Improving a two-helix minibinder against ribosomal protein uL29

The target was uL29 from Myxococcia, a protein of the large ribosomal subunit. The sequence used may represent only one domain of it.

Target sequence: MSDVAEANALRERTDEELQSFIKEKQHELFRLRFQHFTGQLENTAKMKAVRREVARAKTLWAERHPSQRARLRAGGGEQGAES

The site lay on a helical stretch of the target, and the binder was a 92-residue minibinder that met it with two helices.

Starting binder sequence: SEAERRRLARLNEFAEEFLAQNEKFIAELKQQIEQLEAELAALKESGGDDEEAKEKIKNIEAQIESLEEHIEQTEKDNKEAIRLQKRVAKAQ

The predicted pose of the binder on its target:
């Protein structure tokens, strides 16, 4: 599935569903980072895939909430939504 | 060696952060389940015979089950992290 097709599927989600998706994926990324640090994770490509999913979802959130996009950049310690 | 001791200390620190964040995540999921269970009860009380209400009930039940699975997986992750911390403590 292309990045455009994946982004379009996310656009069908409500704001609540999108927030839940981001939170769940951020937690999955944290799990993978722990597994990688402890030597349990063999396939690091999964981490990159999950990072992309989070970035796409955050970009969509910023598109829906332009005033919050500016706050996220200023308050979030410069976390880029892109990879 | 000193390098291995520093690595074990960072591993333990990361495991502590992992456990703390997992507790917060579980609490958030439990709160979501509580809200969904309240909505489910209200739907069953006032409108459970309607076909639209039946479909919504089914969707809410599936959401609760999915959240419970995430909690269970996170609890398993916590057990593994705790086992790792115990190994680190014994190695020191």
């Amino acid at each position: 599935m292309s990045d455009v097709a994946e982004a379009n599927a996310l656009r069908e989600r409500t704001d609540e569903e999108l927030q839940s998706f981001i939170k769940e994926k951020q937690h999955e990324l944290f799990r993978l980072r722990f597994q990688h640090f402890t030597g349990q994770l063999e396939n690091t490509a999964k981490m990159k895939a999950v990072r992309r999913e989070v970035a796409r979802a955050k970009t969509l959130w910023a598109e829906r909430h332009p005033s919050q996009r500016a706050r996220l950049r200023a308050g979030g310690g410069e976390q880029g939504a892109e990879s | 060696s000193e390098a291995e001791r520093r690595r074990l200390a960072r591993l333990n620190e990361f495991a502590e952060e992992f456990l703390a964040q997992n507790e917060k995540f579980i609490a958030e999921l439990k709160q979501q389940i509580e809200q969904l269970e309240a909505e489910l009860a209200a739907l069953k009380e006032s409108g459970g015979d309607d076909e639209e209400a039946k479909e919504k009930i089914k969707n809410i039940e599936a959401q609760i089950e999915s959240l419970e699975e995430h909690i269970e997986q996170t609890e398993k992750d916590n057990k593994e992290a705790i086992r790792l911390q115990k190994r680190v403590a014994k190695a020191q």

One end of the site was polar, with target Glu17, Ser20, Lys23 and Glu24. It ran through His27 to a more hydrophobic end, where Phe30, Phe34, Phe37 and Thr38 sat alongside Arg31 and Arg33.

All structures and binding effects described here were computed, not observed in experiments. Each round altered the best design so far and was compared with it.

Round 1. When N59H was applied to the starting binder, binding was predicted to go up. Asn59, on the binder's second helix, had made no lasting contact, whereas histidine hydrogen-bonded to target Glu17. Its longer reach probably let it find this acidic partner at the edge of the site. The binder's own Glu17 loosened against target Phe30, but the change was carried forward.

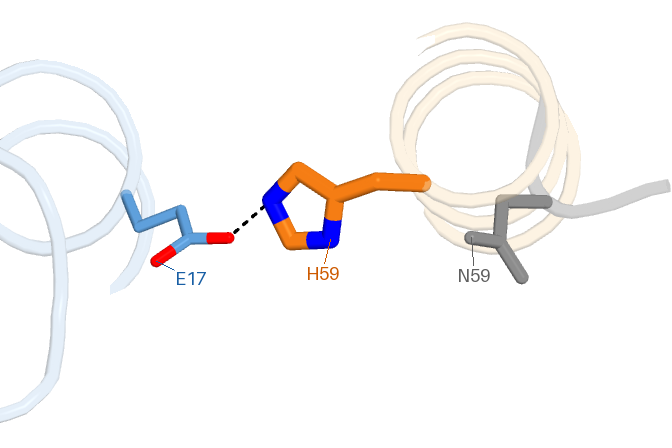
N59H beside target Glu17, with the old side chain gray, the new one orange and target residues blue. The close-ups each come from a single predicted structure, whose polar contacts are dashed; a bond that most other predictions lack is treated as absent in the text.

Round 2. With L11V/A81G/L84F in place, the target was predicted to be engaged less well than by the best design so far. On the first helix, Val11 kept target Phe37 but lost Thr38. On the second, Gly81 only grazed target Phe34, where alanine had packed, while Phe84 turned faint contacts with Phe34 and Thr38 into firm ones. The lost packing, or glycine's poor fit to a helix, may have outweighed that gain, but the effects could not be separated. The set was dropped.

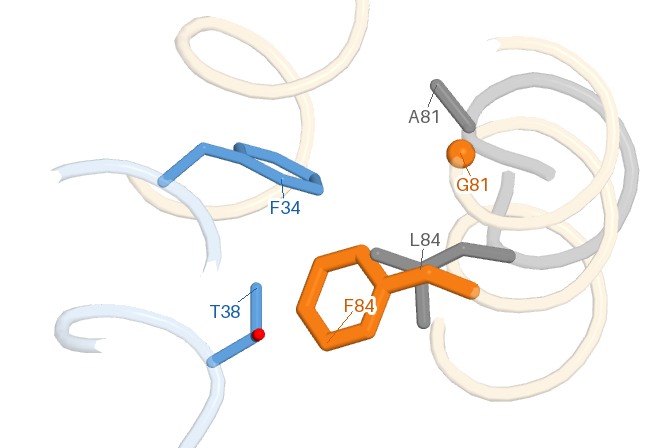
L84F and A81G with target Phe34 and Thr38.

Round 3. F25R was evaluated for its effect on binding, and the computed call was strongly unfavorable. Phe25, on the binder's first helix, had rested against target His27. With arginine there, the complex could not be modelled reliably, so no new contacts could be read. A flexible, positive side chain was plausibly a poor substitute for a flat ring, especially near target Lys23. Phenylalanine stayed.

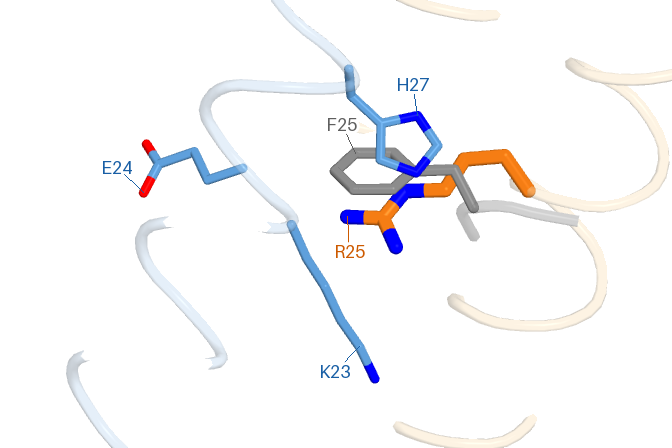
F25R with target Lys23, Glu24 and His27.

Round 4. L11Y: a much worse binder, by prediction. Binder Leu11 had lain against target Phe37 and Thr38, and the tyrosine variant gave no trustworthy bound structure. A large, rigid ring with a polar tip may not have fitted where the leucine sat, although that remained a guess. The change was discarded.

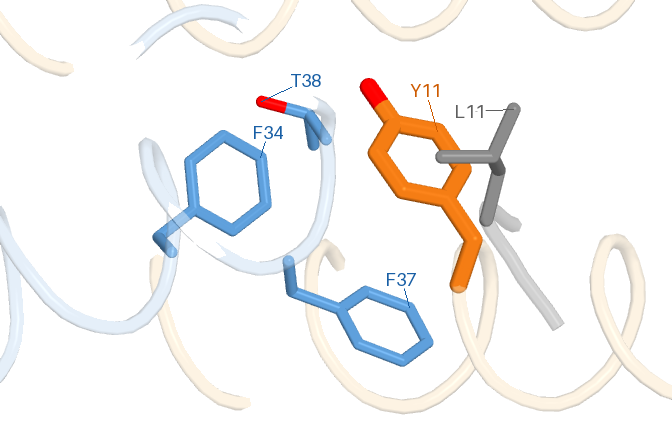
L11Y with target Phe34, Phe37 and Thr38.

Round 5. When E17N was applied to the binder's first helix, predicted binding went down. Both side chains merely brushed target Phe30. Elsewhere, binder Ala15 lost target Phe34, while Leu84 picked it up and Gln73 gained target Arg31. These shifts did not clearly explain the result, though asparagine's weak preference for helices may have contributed. Glutamate was retained.

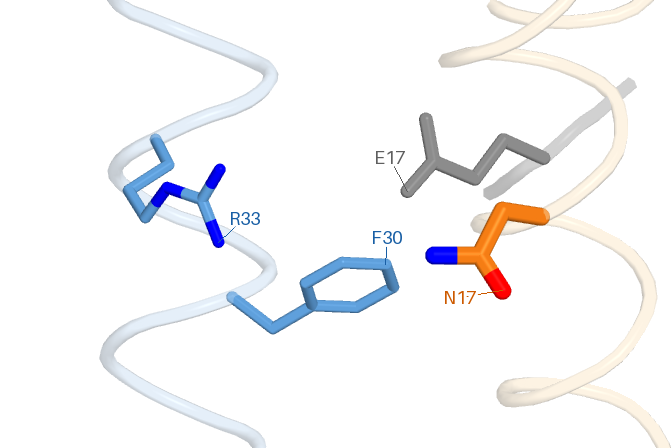
Binder change E17N with target Phe30 and Arg33.

Round 6. With F25Y in place, the model had the target engaged better than by the best design so far. Binder Tyr25 packed against target His27 just as phenylalanine had, so the contacts did not account for the gain. Tyrosine preserved the ring that arginine had removed, and its hydroxyl may have suited the polar surroundings. The change was kept.

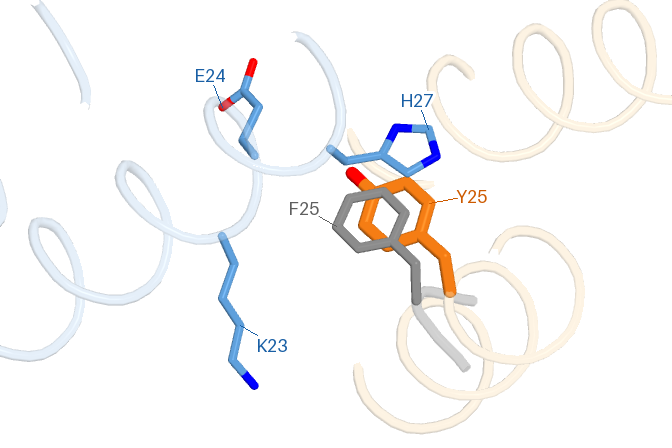
F25Y with target Lys23, Glu24 and His27.

Round 7. E17Y was evaluated next, and the predicted effect on binding was favorable. Where binder Glu17 had scarcely reached target Phe30, tyrosine packed against it. A broad aromatic face probably covered this phenylalanine better than either glutamate or asparagine could. Binder Phe14 lost its contacts with target Phe30 and Arg33, yet the change was carried forward.

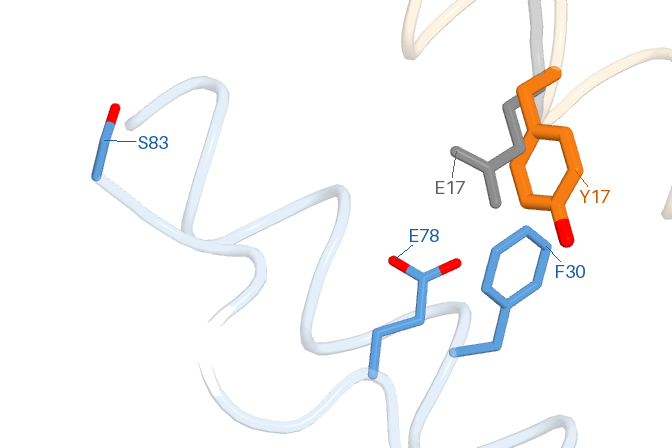
Binder change E17Y with target Phe30, Glu78 and Ser83.

Round 8. D77Y: a worse binder in the computed comparison. Asp77, on the binder's second helix, had both packed against target Arg31 and formed a salt bridge with it. Tyrosine kept the packing but could not pair with the charge, and binder Gln73 also lost touch with Arg31. This suggested that the arginine needed an acidic partner more than extra bulk. Aspartate stayed.

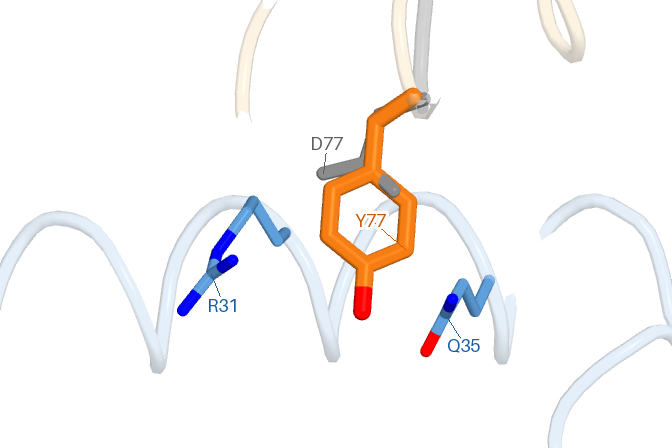
D77Y with target Arg31 and Gln35.

Round 9. When A15S was applied, binding was expected to stay flat. On the binder's first helix, serine sat against target Phe34 as alanine had. The two are similar in size, and the added hydroxyl apparently neither helped nor hindered. The change was not adopted.

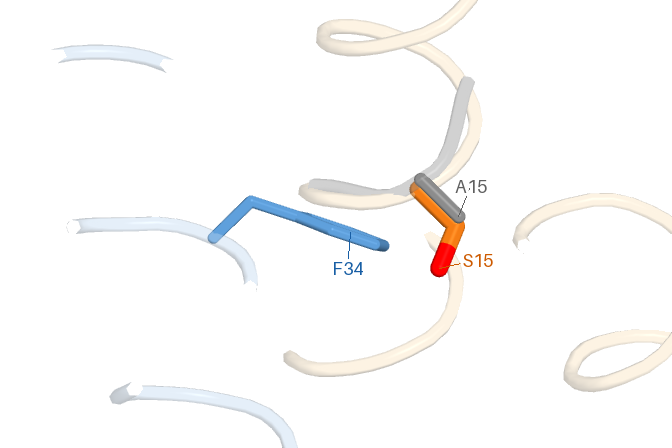
A15S with target Phe34.

Round 10. With Q32E in place, the target was predicted to be engaged about as well as by the best design so far. Gln32, on the binder's first helix, had had no steady partner, and glutamate formed a salt bridge with target Lys23. Binder Tyr25 also gained packing on Lys23, and Phe14 on target Arg33. Exposed charge pairs often repay little more than the cost of displacing water, which might explain the lack of benefit. Glutamine was retained.

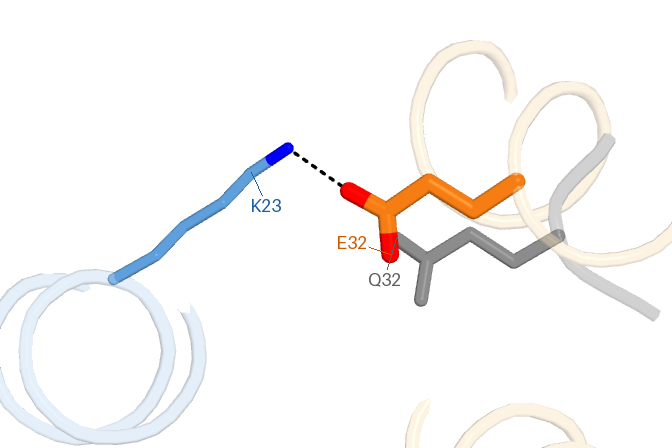
Q32E with target Lys23.

Round 11. L11M/F14L/Y25I was evaluated as a set, and the computed call on binding was strongly unfavorable. All lay on the binder's first helix. Met11 touched target Thr38 instead of Phe37, Leu14 kept target Phe34 and Phe37, and Ile25 still met target His27. Binder His70 moved its hydrogen bond from target Glu24 to His27, and Gln73 lost target Arg31. Losing the ring at position 25 was a plausible cause, given round 3, but no single change could be blamed. None was kept.

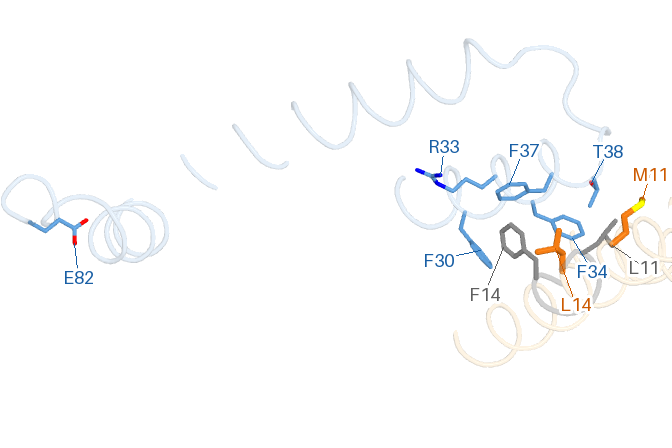
F14L and L11M with target Phe30, Arg33, Phe34, Phe37, Thr38 and Glu82.

Round 12. E28D/L67K/K90A: a better binder, as modelled. None of the original residues had held a steady contact. Asp28, on the first helix, now formed a salt bridge with target Lys23. Lys67, on the second, hydrogen-bonded to target Ser20 and paired with Glu24, while Ala90 remained out of contact. Binder Leu11, Phe14 and Tyr25 also gained packing on target Thr38, Phe30 and Glu24, respectively. Matching the charges at the polar end probably helped, but the credit belonged to the set, which was carried forward whole.

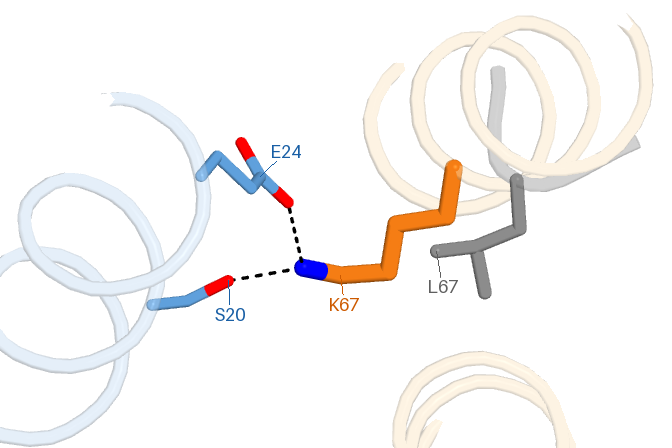
L67K with target Ser20 and Glu24.

Round 13. When S66G was applied, predicted binding stayed level. Neither residue at this position on the binder's second helix held on to the target. Glycine can weaken a helix, but no such cost was evident here. Serine stayed.

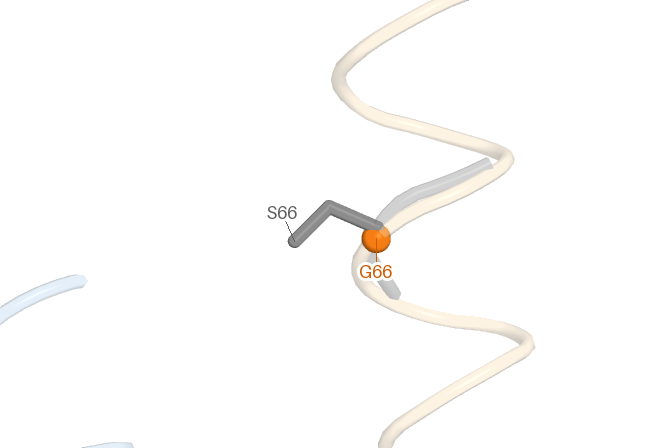
S66G, with no target residue near enough to be drawn.

Round 14. With E16N in place, the computed engagement of the target matched that of the best design so far. This first-helix position had no regular partner before or after, so its charge seemed to matter little. Binder Phe14 slipped off target Phe30 without apparent penalty. The change was not kept.

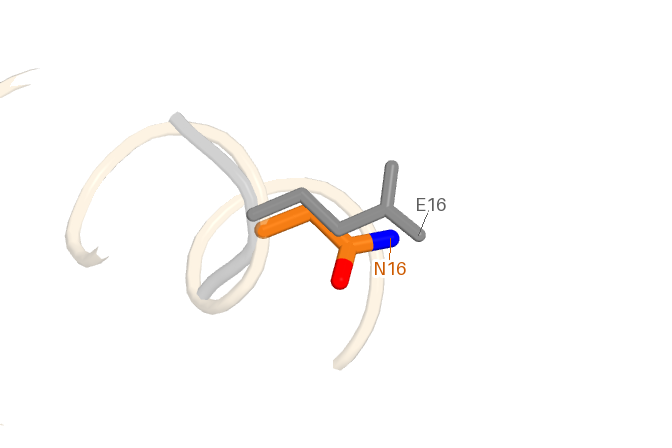
E16N, with no target residue within drawing range.

Round 15. E80K was evaluated, and its predicted effect on binding was neutral. Glu80, on the binder's second helix, had made no lasting contact, and lysine only skimmed target Gln40. Binder Phe18 lost its packing on target Arg31. The charge reversal was probably too peripheral to count, and glutamate was retained.

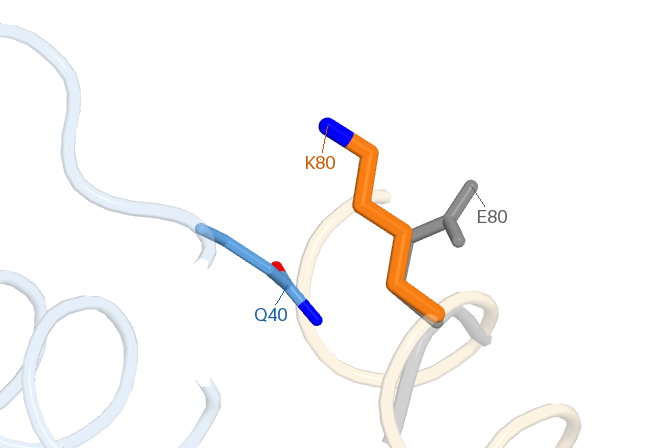
E80K with target Gln40.

Round 16. F14A: no real change in predicted binding. Binder Phe14 had packed against target Phe30, Phe34 and Phe37, and alanine still reached the latter two. Removing so large a ring might have seemed risky, but binder Tyr17 and Phe18 already covered Phe30 and may have made it dispensable. With nothing gained, phenylalanine stayed.

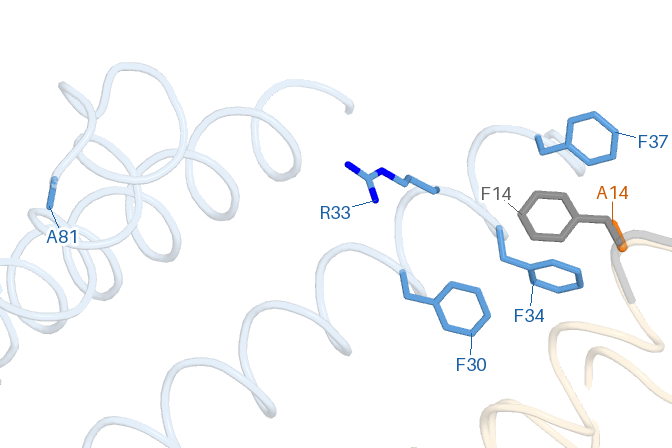
F14A with target Phe30, Arg33, Phe34, Phe37 and Ala81.

Round 17. When F14V/N22Y/D77Q was applied, binding was predicted to fall sharply. Binder Val14 kept only target Phe37. Tyr22, on the first helix, gave up asparagine's hydrogen bond to target His27 and packed on Phe30 and Arg31. Gln77 lay against target Arg31 and Gln35 without a salt bridge. Binder Thr74 gained a hydrogen bond to Arg31, but Leu11, Ala15 and Phe18 lost target Thr38, Phe34 and Arg31, respectively. Rounds 8 and 16 made the missing charge a likelier culprit than the missing ring, though Tyr22 and Val14 were never tested alone. The set was dropped.

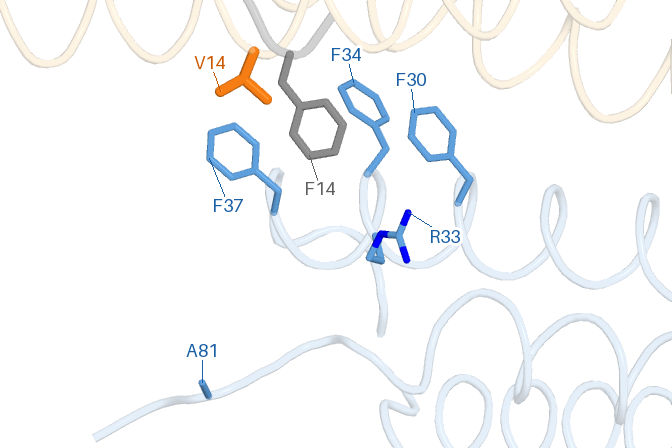
F14V with target Phe30, Arg33, Phe34, Phe37 and Ala81.

Round 18. With K56D in place, the target was predicted to be engaged as well as by the best design so far. Neither lysine nor aspartate at this second-helix position made a steady contact, which probably explained why reversing the charge had so little effect. Lysine stayed.

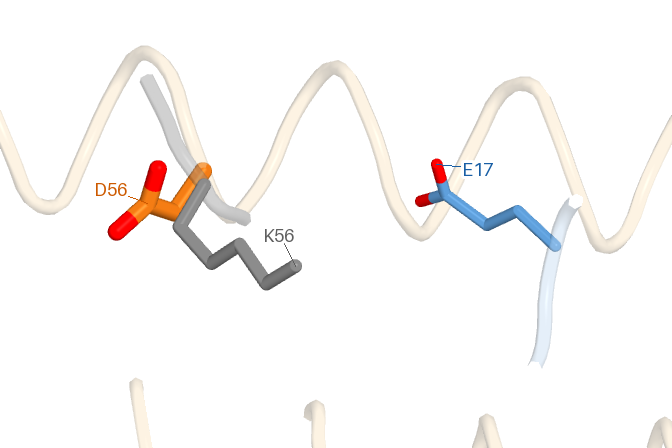
K56D with target Glu17.

The best design overall came from round 12 and carried E17Y/F25Y/E28D/N59H/L67K/K90A. It was predicted to bind far better than the starting design, and its interface was modelled with confidence.

Final binder sequence: SEAERRRLARLNEFAEYFLAQNEKYIADLKQQIEQLEAELAALKESGGDDEEAKEKIKHIEAQIESKEEHIEQTEKDNKEAIRLQKRVAAAQ

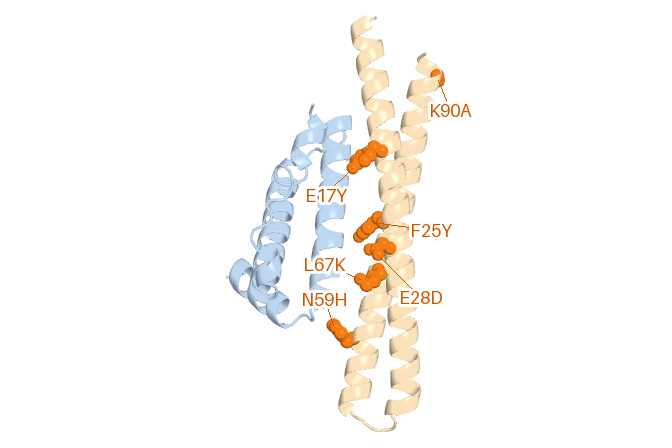
The whole final complex, with the target pale blue, the binder pale orange and side chains that differ from the start shown as orange spheres.

At the target's hydrophobic end, the predictions favored close-fitting nonpolar and aromatic cover. Binder Leu11 suited target Phe37 and Thr38, while Tyr17 and Phe18 covered Phe30. Target Phe34 was met by Phe18 and the small Ala15 and Ala81. Binder Phe14 also lay in this patch, but its ring appeared dispensable.

In the middle of the site, they favored an aromatic ring at binder position 25 against target His27, with tyrosine ahead of phenylalanine, and the acidic Asp77 opposite target Arg31. Binder Asn22 supplied a hydrogen bond to His27, though its value was never isolated. At the polar end, they favored complementary partners: binder His59 for target Glu17 and, as part of a set, Asp28 for Lys23 and Lys67 for Ser20 and Glu24. Binder His70 also hydrogen-bonded to Glu24.

The predictions argued against tyrosine at binder position 11, asparagine at 17, arginine at 25 and giving up the negative charge at 77. Single changes at the outlying positions 16, 56, 66 and 80 offered nothing, and even a new salt bridge, as at position 32, did not guarantee better predicted binding.